Designing a minibinder for a Pristionchus pacificus acetyltransferase

The target is an acetyltransferase, or possibly one domain of it, from the nematode Pristionchus pacificus.

Target sequence: MMCNILAMPVRAATIEDMSDLYEMVSELARFHKYEPEQILSREEYAKDFEDGCFNAFIAIDEETGKAAGMVICQDSFDCWKGKTMSMHQLYIRPSYRKKSYGKLLWAAVAQAAKQRGVAHLTWKTGGKNIVALALYSSVEGVSEVKNDKGLIDFKMSREGIDKFVATFHR

Starting binder, 63 residues: GEEDRAFQMIDPDFPFNLALRRLYQRLRAGEDAEEVLRKIEELKRRHAEIKELYEKDGGFFDQ

Co-folded model of the target and the binder:
């Protein structure tokens, strides 16, 4: 059985991945009706990545060699709880869906969160995304912590992170 | 499966905060203050519209 979720096809992104990463960011933004001026330019994203403002993981399809999906996350700090991590964008290209890349990318972030020793991992989703709500609520250690008019904040506890990562090592 | 639809997620506050930070940097750099402030107000307006879409439609995940 696989011992490490960071084996191919998912890995940490590098600066060489920024073109593929930005294309996927732009695709995701279009699904959400963002105007171009509401997201950073390609050059601005690359600069912020080089400056360490966010981290990313990328899924590369082994058959095609092409980028299949990505996740963007951010290391942070809470004055009371210490290290934290948030997941901000997660996207799988339509032609690469149904290959578990979404779960693998989520697991890669959880593995990074575990390695960092964070108190929790957080993310947000829309309350009418019933598929996402069902998936998240099925995972032990994941809880809803805020509902702001249908924008729902989720948290995976440290214990939940440990258990989630463990399911990918067996 | 159906779980793949959960993986079209964007935190709407993240791109807004990045764009806002850049606009404040342009203001501090001495760009036309009236022009930059107009862009900040438009950014805030669009952000509110996106959050309203999440309230009504869940951010288009099922559309």
């Amino acid at each position: 059985m696989m011992c490490n979720i960071l084996a191919m096809p998912v890995r940490a992104a590098t600066i060489e991945d920024m073109s593929d990463l930005y294309e996927m960011v732009s695709e995701l933004a279009r699904f959400h009706k963002y105007e171009p001026e509401q997201i950073l330019s390609r050059e601005e994203y690359a600069k912020d990545f080089e400056d360490g403002c966010f981290n990313a993981f990328i899924a590369i399809d082994e058959e095609t060699g092409k980028a299949a999906g990505m996740v963007i996350c951010q290391d942070s700090f809470d004055c009371w709880k210490g290290k934290t991590m948030s997941m901000h964008q997660l996207y799988i290209r339509p032609s690469y869906r149904k290959k578990s890349y979404g779960k693998l990318l989520w697991a890669a972030v959880a593995q990074a969160a575990k390695q960092r020793g964070v108190a929790h991992l957080t993310w947000k989703t829309g309350g009418k995304n019933i598929v996402a709500l069902a998936l998240y609520s099925s995972v032990e250690g994941v809880s809803e912590v805020k509902n702001d008019k249908g924008l729902i904040d989720f948290k995976m506890s440290r214990e939940g992170i440990d258990k989630f990562v463990a399911t990918f090592h067996r | 499966g159906e779980e793949d639809r959960a993986f079209q997620m964007i935190d709407p506050d993240f791109p807004f905060n990045l764009a806002l930070r850049r606009l404040y940097q342009r203001l501090r750099a001495g760009e036309d203050a009236e022009e930059v402030l107009r862009k900040i107000e438009e950014l805030k307006r669009r952000h509110a519209e996106i959050k309203e879409l999440y309230e009504k439609d869940g951010g288009f995940f099922d559309q």

The target's site includes strand residues Met87 to Ile92 and Trp123 to Gly126, bordered by helices and loops. All structures and effects here come from computer prediction and may not match real binding. Each step mutates the incumbent, the best binder so far, and is compared with it. The starting binder, which the model cannot place reliably on the target, is the first incumbent.

Are I10V, R21Q and Y54W likely to strengthen binding?

Prediction: No, they are probably neutral. They shorten a side chain on the binder's strand, remove a charge from its first helix and enlarge a ring on its second. The binding position remains uncertain, so there are no contacts to compare. The incumbent stays.

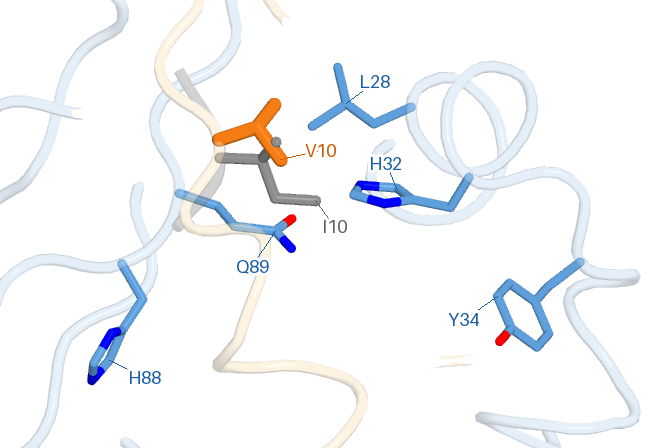
I10V, with the old side chain in gray, the new in orange, and target residues including Leu28, His32 and Tyr34 in blue. Here and below, any dashes link polar atoms that lie close in one sampled model; the text goes by what most predictions agree on, which may be fewer bonds.

Does the I10F, F60N, F61P variant gain or lose affinity for the target?

Prediction: It gains affinity and becomes the incumbent. A defined complex now appears, with binder Phe10 against target Leu28, His32, Tyr34 and Gln89. In the binder's tail, Asn60 meets target Lys128, and Pro61 meets target Phe31 and His32. An aromatic ring plausibly fills its partly aromatic pocket better than isoleucine, but the three mutations share the credit.

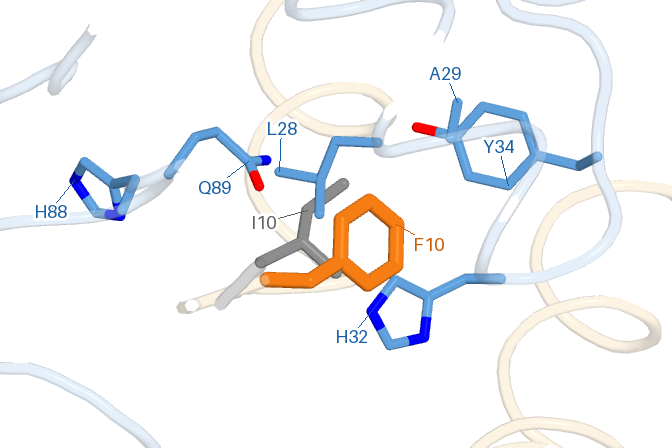
I10F beside target Leu28, His32, Tyr34 and Gln89.

Is binding gained or reduced with F10Y, R46K and I50L?

Prediction: Neither; it is about the same, and the incumbent stays. Binder Tyr10 occupies much the same pocket, exchanging target Tyr34 for Ala29. On the binder's second helix, Lys46 hydrogen-bonds to the backbone of target Gln38, and Leu50 retains contact with target Tyr34. These conservative swaps appear to be tolerated together.

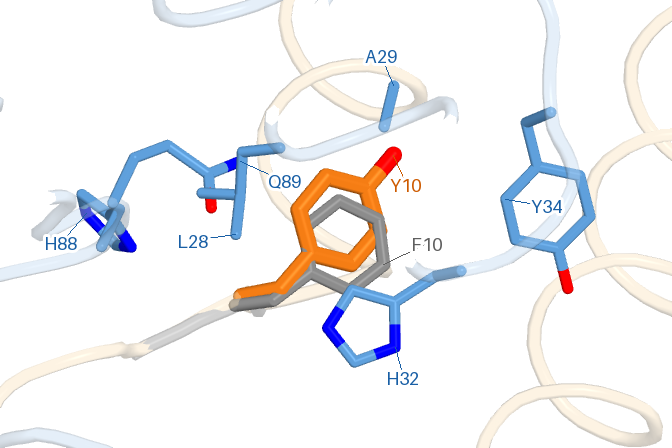
F10Y among target Leu28, Ala29, His32 and Gln89.

Are F14Y, Y54F and P61R likely to strengthen binding?

Prediction: No, they probably weaken it greatly, and are dropped. The model can no longer place the binder. In the incumbent, Phe14 on the first helix nestles among target Phe54, Ile72, Gln74, His88 and Gln89, where an added hydroxyl may not fit. Binder Tyr54 and Pro61 both touch target His32, so their replacement could also matter.

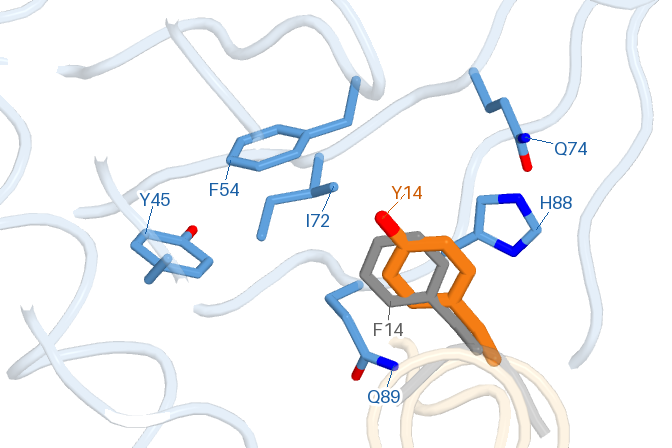
F14Y with target Phe54, Ile72, Gln74, His88 and Gln89.

Does the D11N, Y54S, G59K variant gain or lose affinity?

Prediction: It loses affinity and is set aside. On the binder's strand, Asn11 preserves the aspartate's hydrogen bonds to target His88 and Gln89, but the salt bridge from binder Asp13 to target Lys124 disappears. Binder Ser54 only grazes target His32, where tyrosine covered both His32 and Leu151, and binder Lys59 meets target Lys128. Lost charge pairing and lost aromatic packing are both plausible costs.

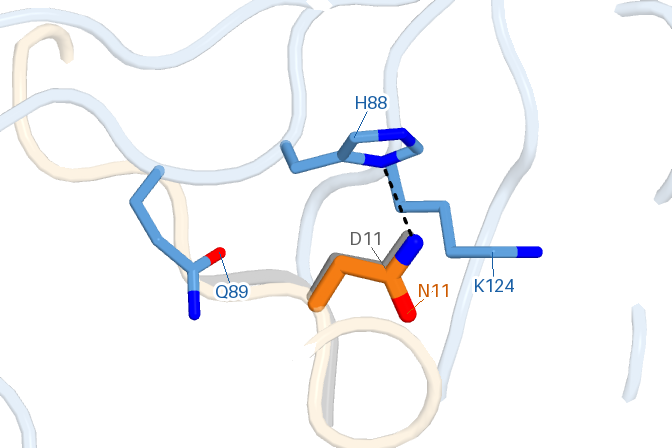
D11N next to target His88, Gln89 and Lys124.

Is binding gained or reduced with E2A, F16I and L18M?

Prediction: Neither; it hardly changes, so the incumbent remains. Binder position 2 only brushes target Val131 with either side chain. On the first helix, Ile16 makes firmer contact with target Ile39, while Met18 keeps target Leu40 and Phe54 and adds Asp48. Small losses elsewhere may offset this extra packing.

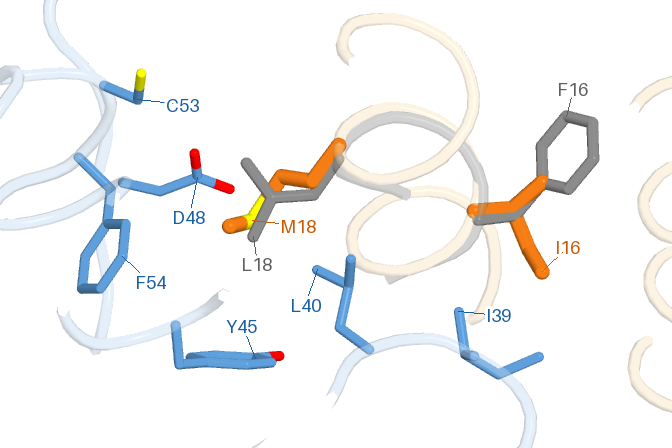
L18M and F16I near target Ile39, Leu40, Asp48 and Phe54.

Are F10Y and D11Y likely to strengthen binding?

Prediction: No, they probably weaken it severely, and are discarded. No reliable complex forms. Since binder Tyr10 is tolerated in an earlier step, D11Y is the likelier cause. Binder Asp11 hydrogen-bonds to target His88 and lies against target Lys124, a polar spot where a bulky ring could disrupt the pairing of binder and target strands.

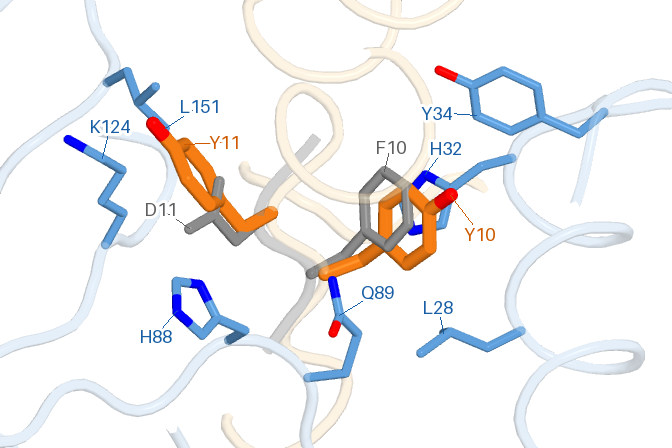
F10Y and D11Y with target His32, His88, Gln89 and Lys124.

Does the R22E, P61F variant gain or lose affinity?

Prediction: It loses a great deal of affinity and is not kept. Its position on the target becomes uncertain. Arg22, on the binder's first helix, forms a salt bridge with target Asp48 and hydrogen-bonds to the backbone of target Glu44; glutamate would probably be repelled by both acids. Replacing binder Pro61, which rests on target Phe31 and His32, may contribute.

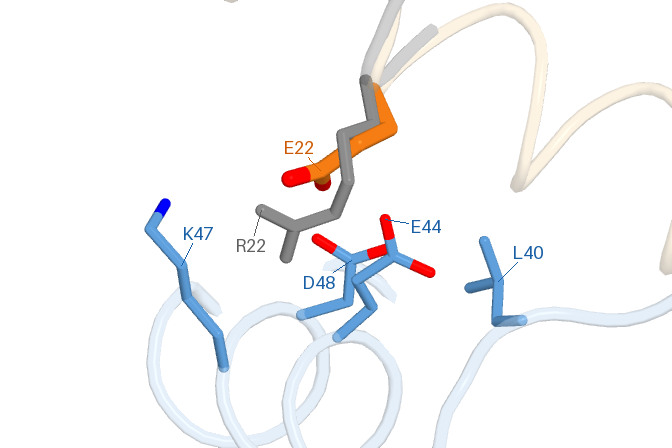
R22E facing target Glu44, Lys47 and Asp48.

Is binding gained or reduced with M9F, R22M and R46Q?

Prediction: Sharply reduced, and the incumbent stands. The model again finds no dependable placement. Flexible Met9 on the binder's strand fits against target Met87, Leu90 and Trp123, where a rigid ring may be too bulky. Methionine at binder position 22 cannot form the salt bridge to target Asp48. Binder Arg46 has little contact to lose.

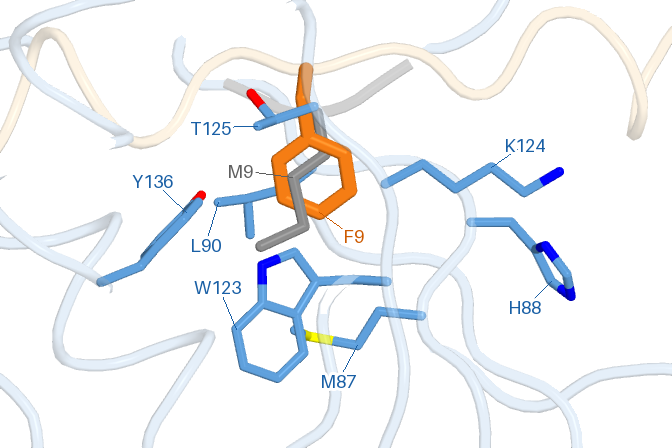
M9F against target Met87, Leu90 and Trp123.

Are R5E, P15D and G58N likely to strengthen binding?

Prediction: Yes, likely by a large margin, and this becomes the incumbent. In the binder's leading loop, Arg5 hardly reaches the target, whereas Glu5 forms a salt bridge with target Lys98. On the first helix, Asp15 keeps proline's contact with target Ile39 and adds a hydrogen bond to target Tyr45. Binder Asn58 retains glycine's backbone bonds to target Gly127 and Lys128. The new polar contacts could explain the gain, though neither is tested alone.

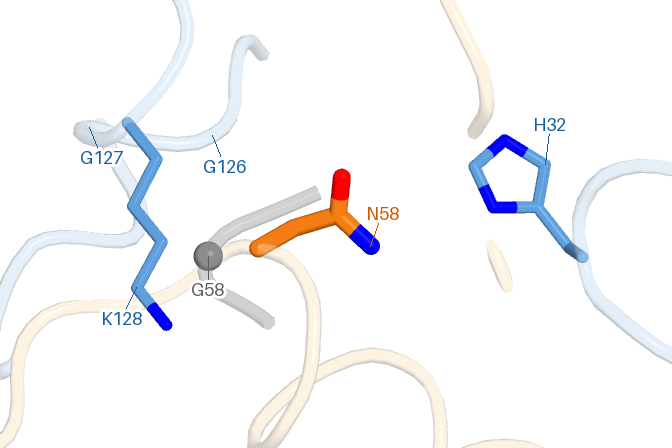
G58N alongside target Gly126, Gly127 and Lys128.

Does the F14P, L18A variant gain or lose affinity?

Prediction: It loses heavily and is dropped. The complex is no longer well defined. Proline would vacate most of the pocket that binder Phe14 fills around target Phe54 and Ile72, and alanine would give up much of binder Leu18's contact with target Leu40 and Phe54. Together they probably strip the first helix of important hydrophobic support.

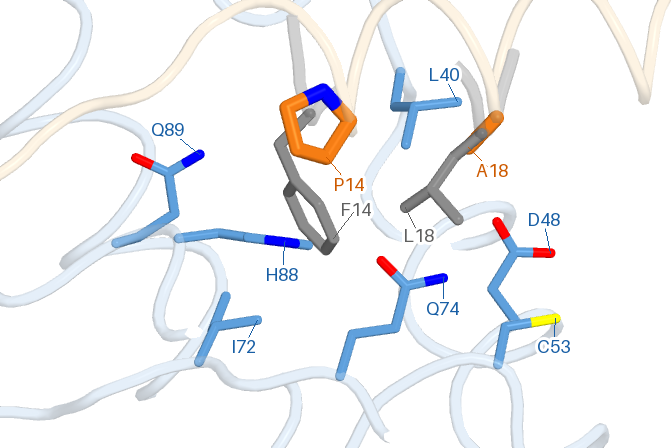
F14P and L18A near target Leu40, Ile72, Gln74 and His88.

Is binding gained or reduced with A19M and I50R?

Prediction: Gained, and both mutations carry forward. Binder Met19 extends alanine's contact with target Ile39 and Leu40 to Gln38. On the second helix, Arg50 gives up target Ile39, keeps Tyr34, reaches Gln38 and hydrogen-bonds to the backbone of target Lys33. Binder Asp15 also gains a bond to the backbone of target Leu40. Longer side chains seem to suit this stretch of target.

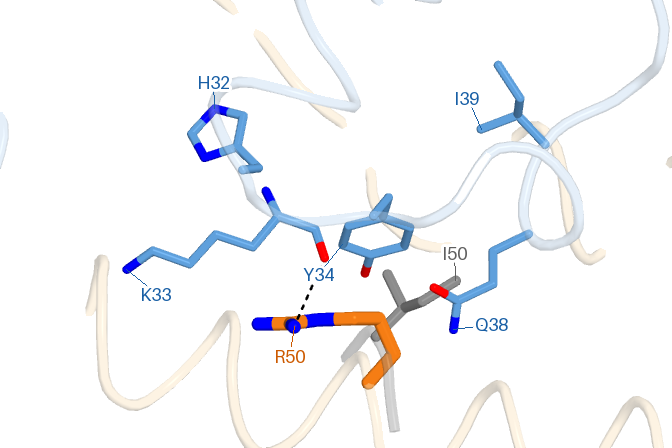
I50R with target Lys33, Tyr34, Gln38 and Ile39.

Are Q8T and N58Q likely to strengthen binding?

Prediction: No, they are probably neutral, and the incumbent holds. On the binder's strand, Thr8 loses glutamine's hydrogen bond to target His32 and its packing against target Leu28 and Phe31. Binder Gln58 keeps the backbone bonds and adds contact with target Gly126 and Leu151. The gain and loss may cancel.

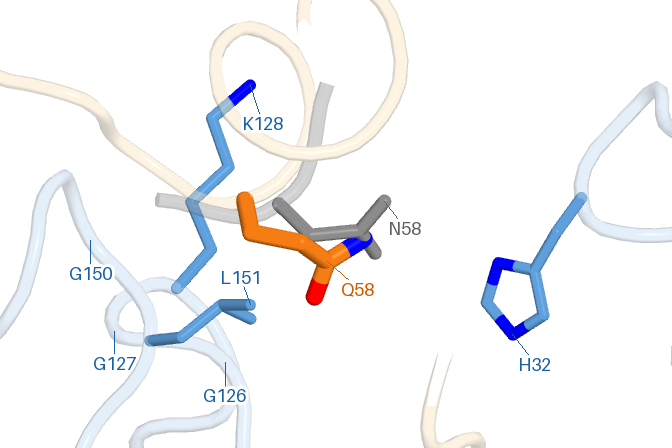
N58Q beside target Gly126, Gly127, Lys128 and Leu151.

Does the E5Y, D15H, N60D variant gain or lose affinity?

Prediction: It loses substantial affinity and is rejected. Binder His15 bonds to the backbone of target Gln38 but forfeits aspartate's hydrogen bonds to target Leu40 and Tyr45, while binder Asp11 loses its bond to target Gln89. Binder position 5, by now only skimming the target, stays marginal, and Asp60 gains contact with target Gly126 and Lys128. The lost hydrogen bonds are the most apparent explanation.

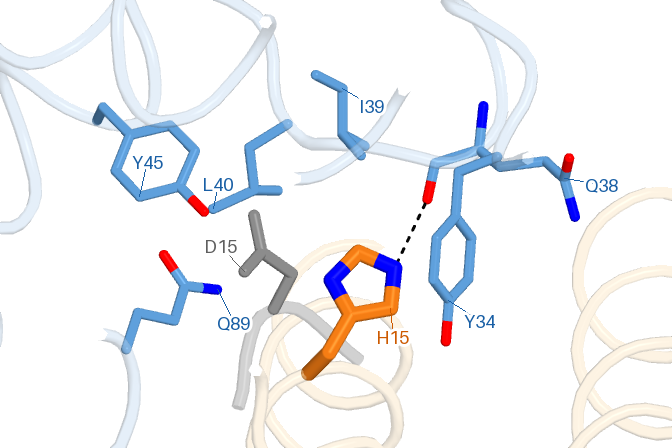
D15H among target Gln38, Ile39, Leu40 and Tyr45.

Is binding gained or reduced with F14Y, D15S and G59E?

Prediction: Greatly reduced, so the incumbent stays. The binder has no trustworthy placement. Its Phe14 pocket again receives a hydroxyl, and serine may be too short to reproduce binder Asp15's bonds to target Leu40 and Tyr45. Binder Gly59 makes only glancing contacts, which say little about glutamate's effect there.

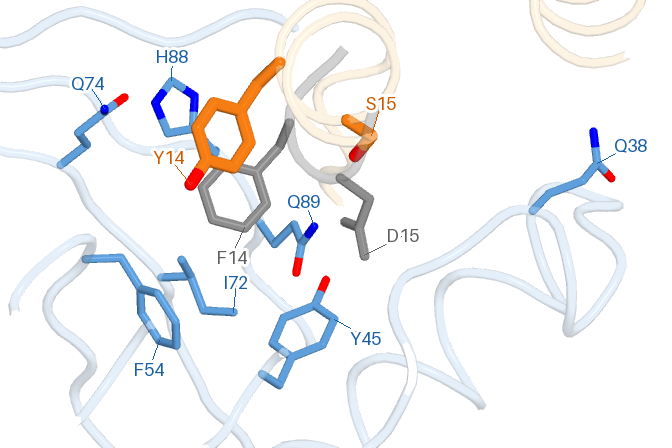
F14Y and D15S with target Tyr45, Phe54, Ile72 and Gln74.

Are A6P, F7Y and G59Y likely to strengthen binding?

Prediction: Yes, likely, and the variant becomes the incumbent. The binder's leading loop rearranges. Pro6 leaves alanine's place by target Val131 and Ala132 for Leu90, Gly102, Leu135 and Tyr136, partly replacing binder Phe7. Tyr7 moves to target Ile92 and Arg97, forming a backbone hydrogen bond with Ile92 that may extend the strand pairing. Binder Glu5 bonds to the target backbone around Ser100, and binder Tyr59 rests against target Lys149. No single mutation can be credited.

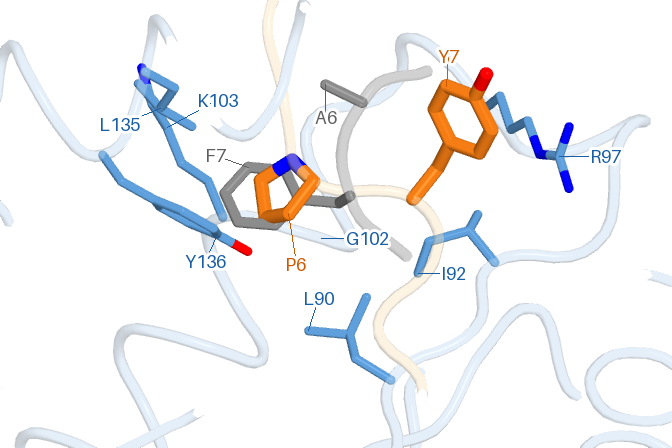
F7Y and A6P near target Leu90, Ile92, Arg97 and Leu135.

Does the E5R, M9P, P61F variant gain or lose affinity?

Prediction: It loses much of its affinity and is discarded. The model cannot settle on a complex. Proline lacks the amide hydrogen used in strand pairing, so it probably disturbs binder Met9's backbone bonding with target Leu90. Arginine cannot accept backbone hydrogen bonds as binder Glu5 does around target Ser100. Binder Pro61's backbone bond to target Lys149 may also suffer.

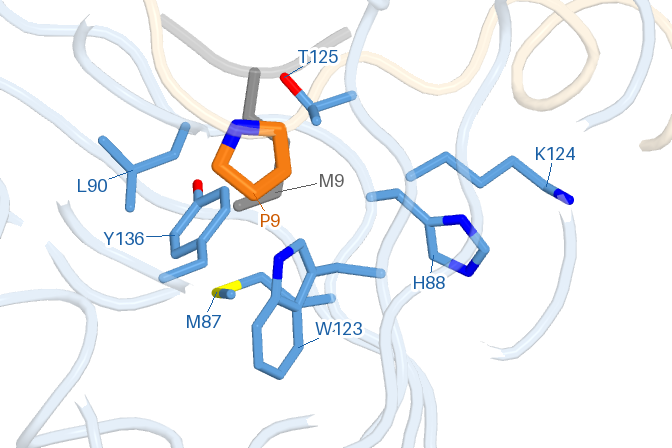
M9P beside target Met87, His88, Leu90 and Trp123.

Which design is best overall?

Prediction: The incumbent produced by A6P, F7Y and G59Y. It has a confidently modelled interface and is expected to bind far better than the start.

Final binder: GEEDEPYQMFDPDFDFNLMLRRLYQRLRAGEDAEEVLRKIEELKRRHAERKELYEKDNYNPDQ

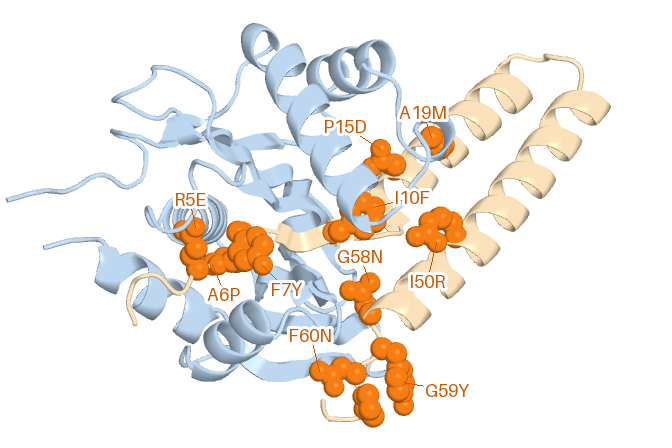
The final complex, with the target pale blue, the binder pale orange and side chains that differ from the start as orange spheres.

What does this target want from a binder?

The predictions favor a binder strand paired with target His88 to Ile92, carrying flexible, hydrophobic Met9, an aromatic ring at position 10 and small, acidic Asp11. They favor a first helix with Phe14 in the pocket by target Phe54 and Ile72, Asp15 bonding to target Leu40 and Tyr45, hydrophobic residues at 18 and 19, and positive Arg22 facing target Glu44 and Asp48. At the edges, the favored binder has Glu5, Pro6 and Tyr7 in its leading loop, long Arg50 and aromatic Tyr54 near target His32 and Tyr34, and backbone bonds from position 58 to target Gly127 and Lys128.

They disfavor proline or phenylalanine at binder position 9, a bulky ring at 11, tyrosine or proline at 14, and loss of Asp15, Arg22 or Pro61. Because every step combines mutations, each of these preferences remains an inference.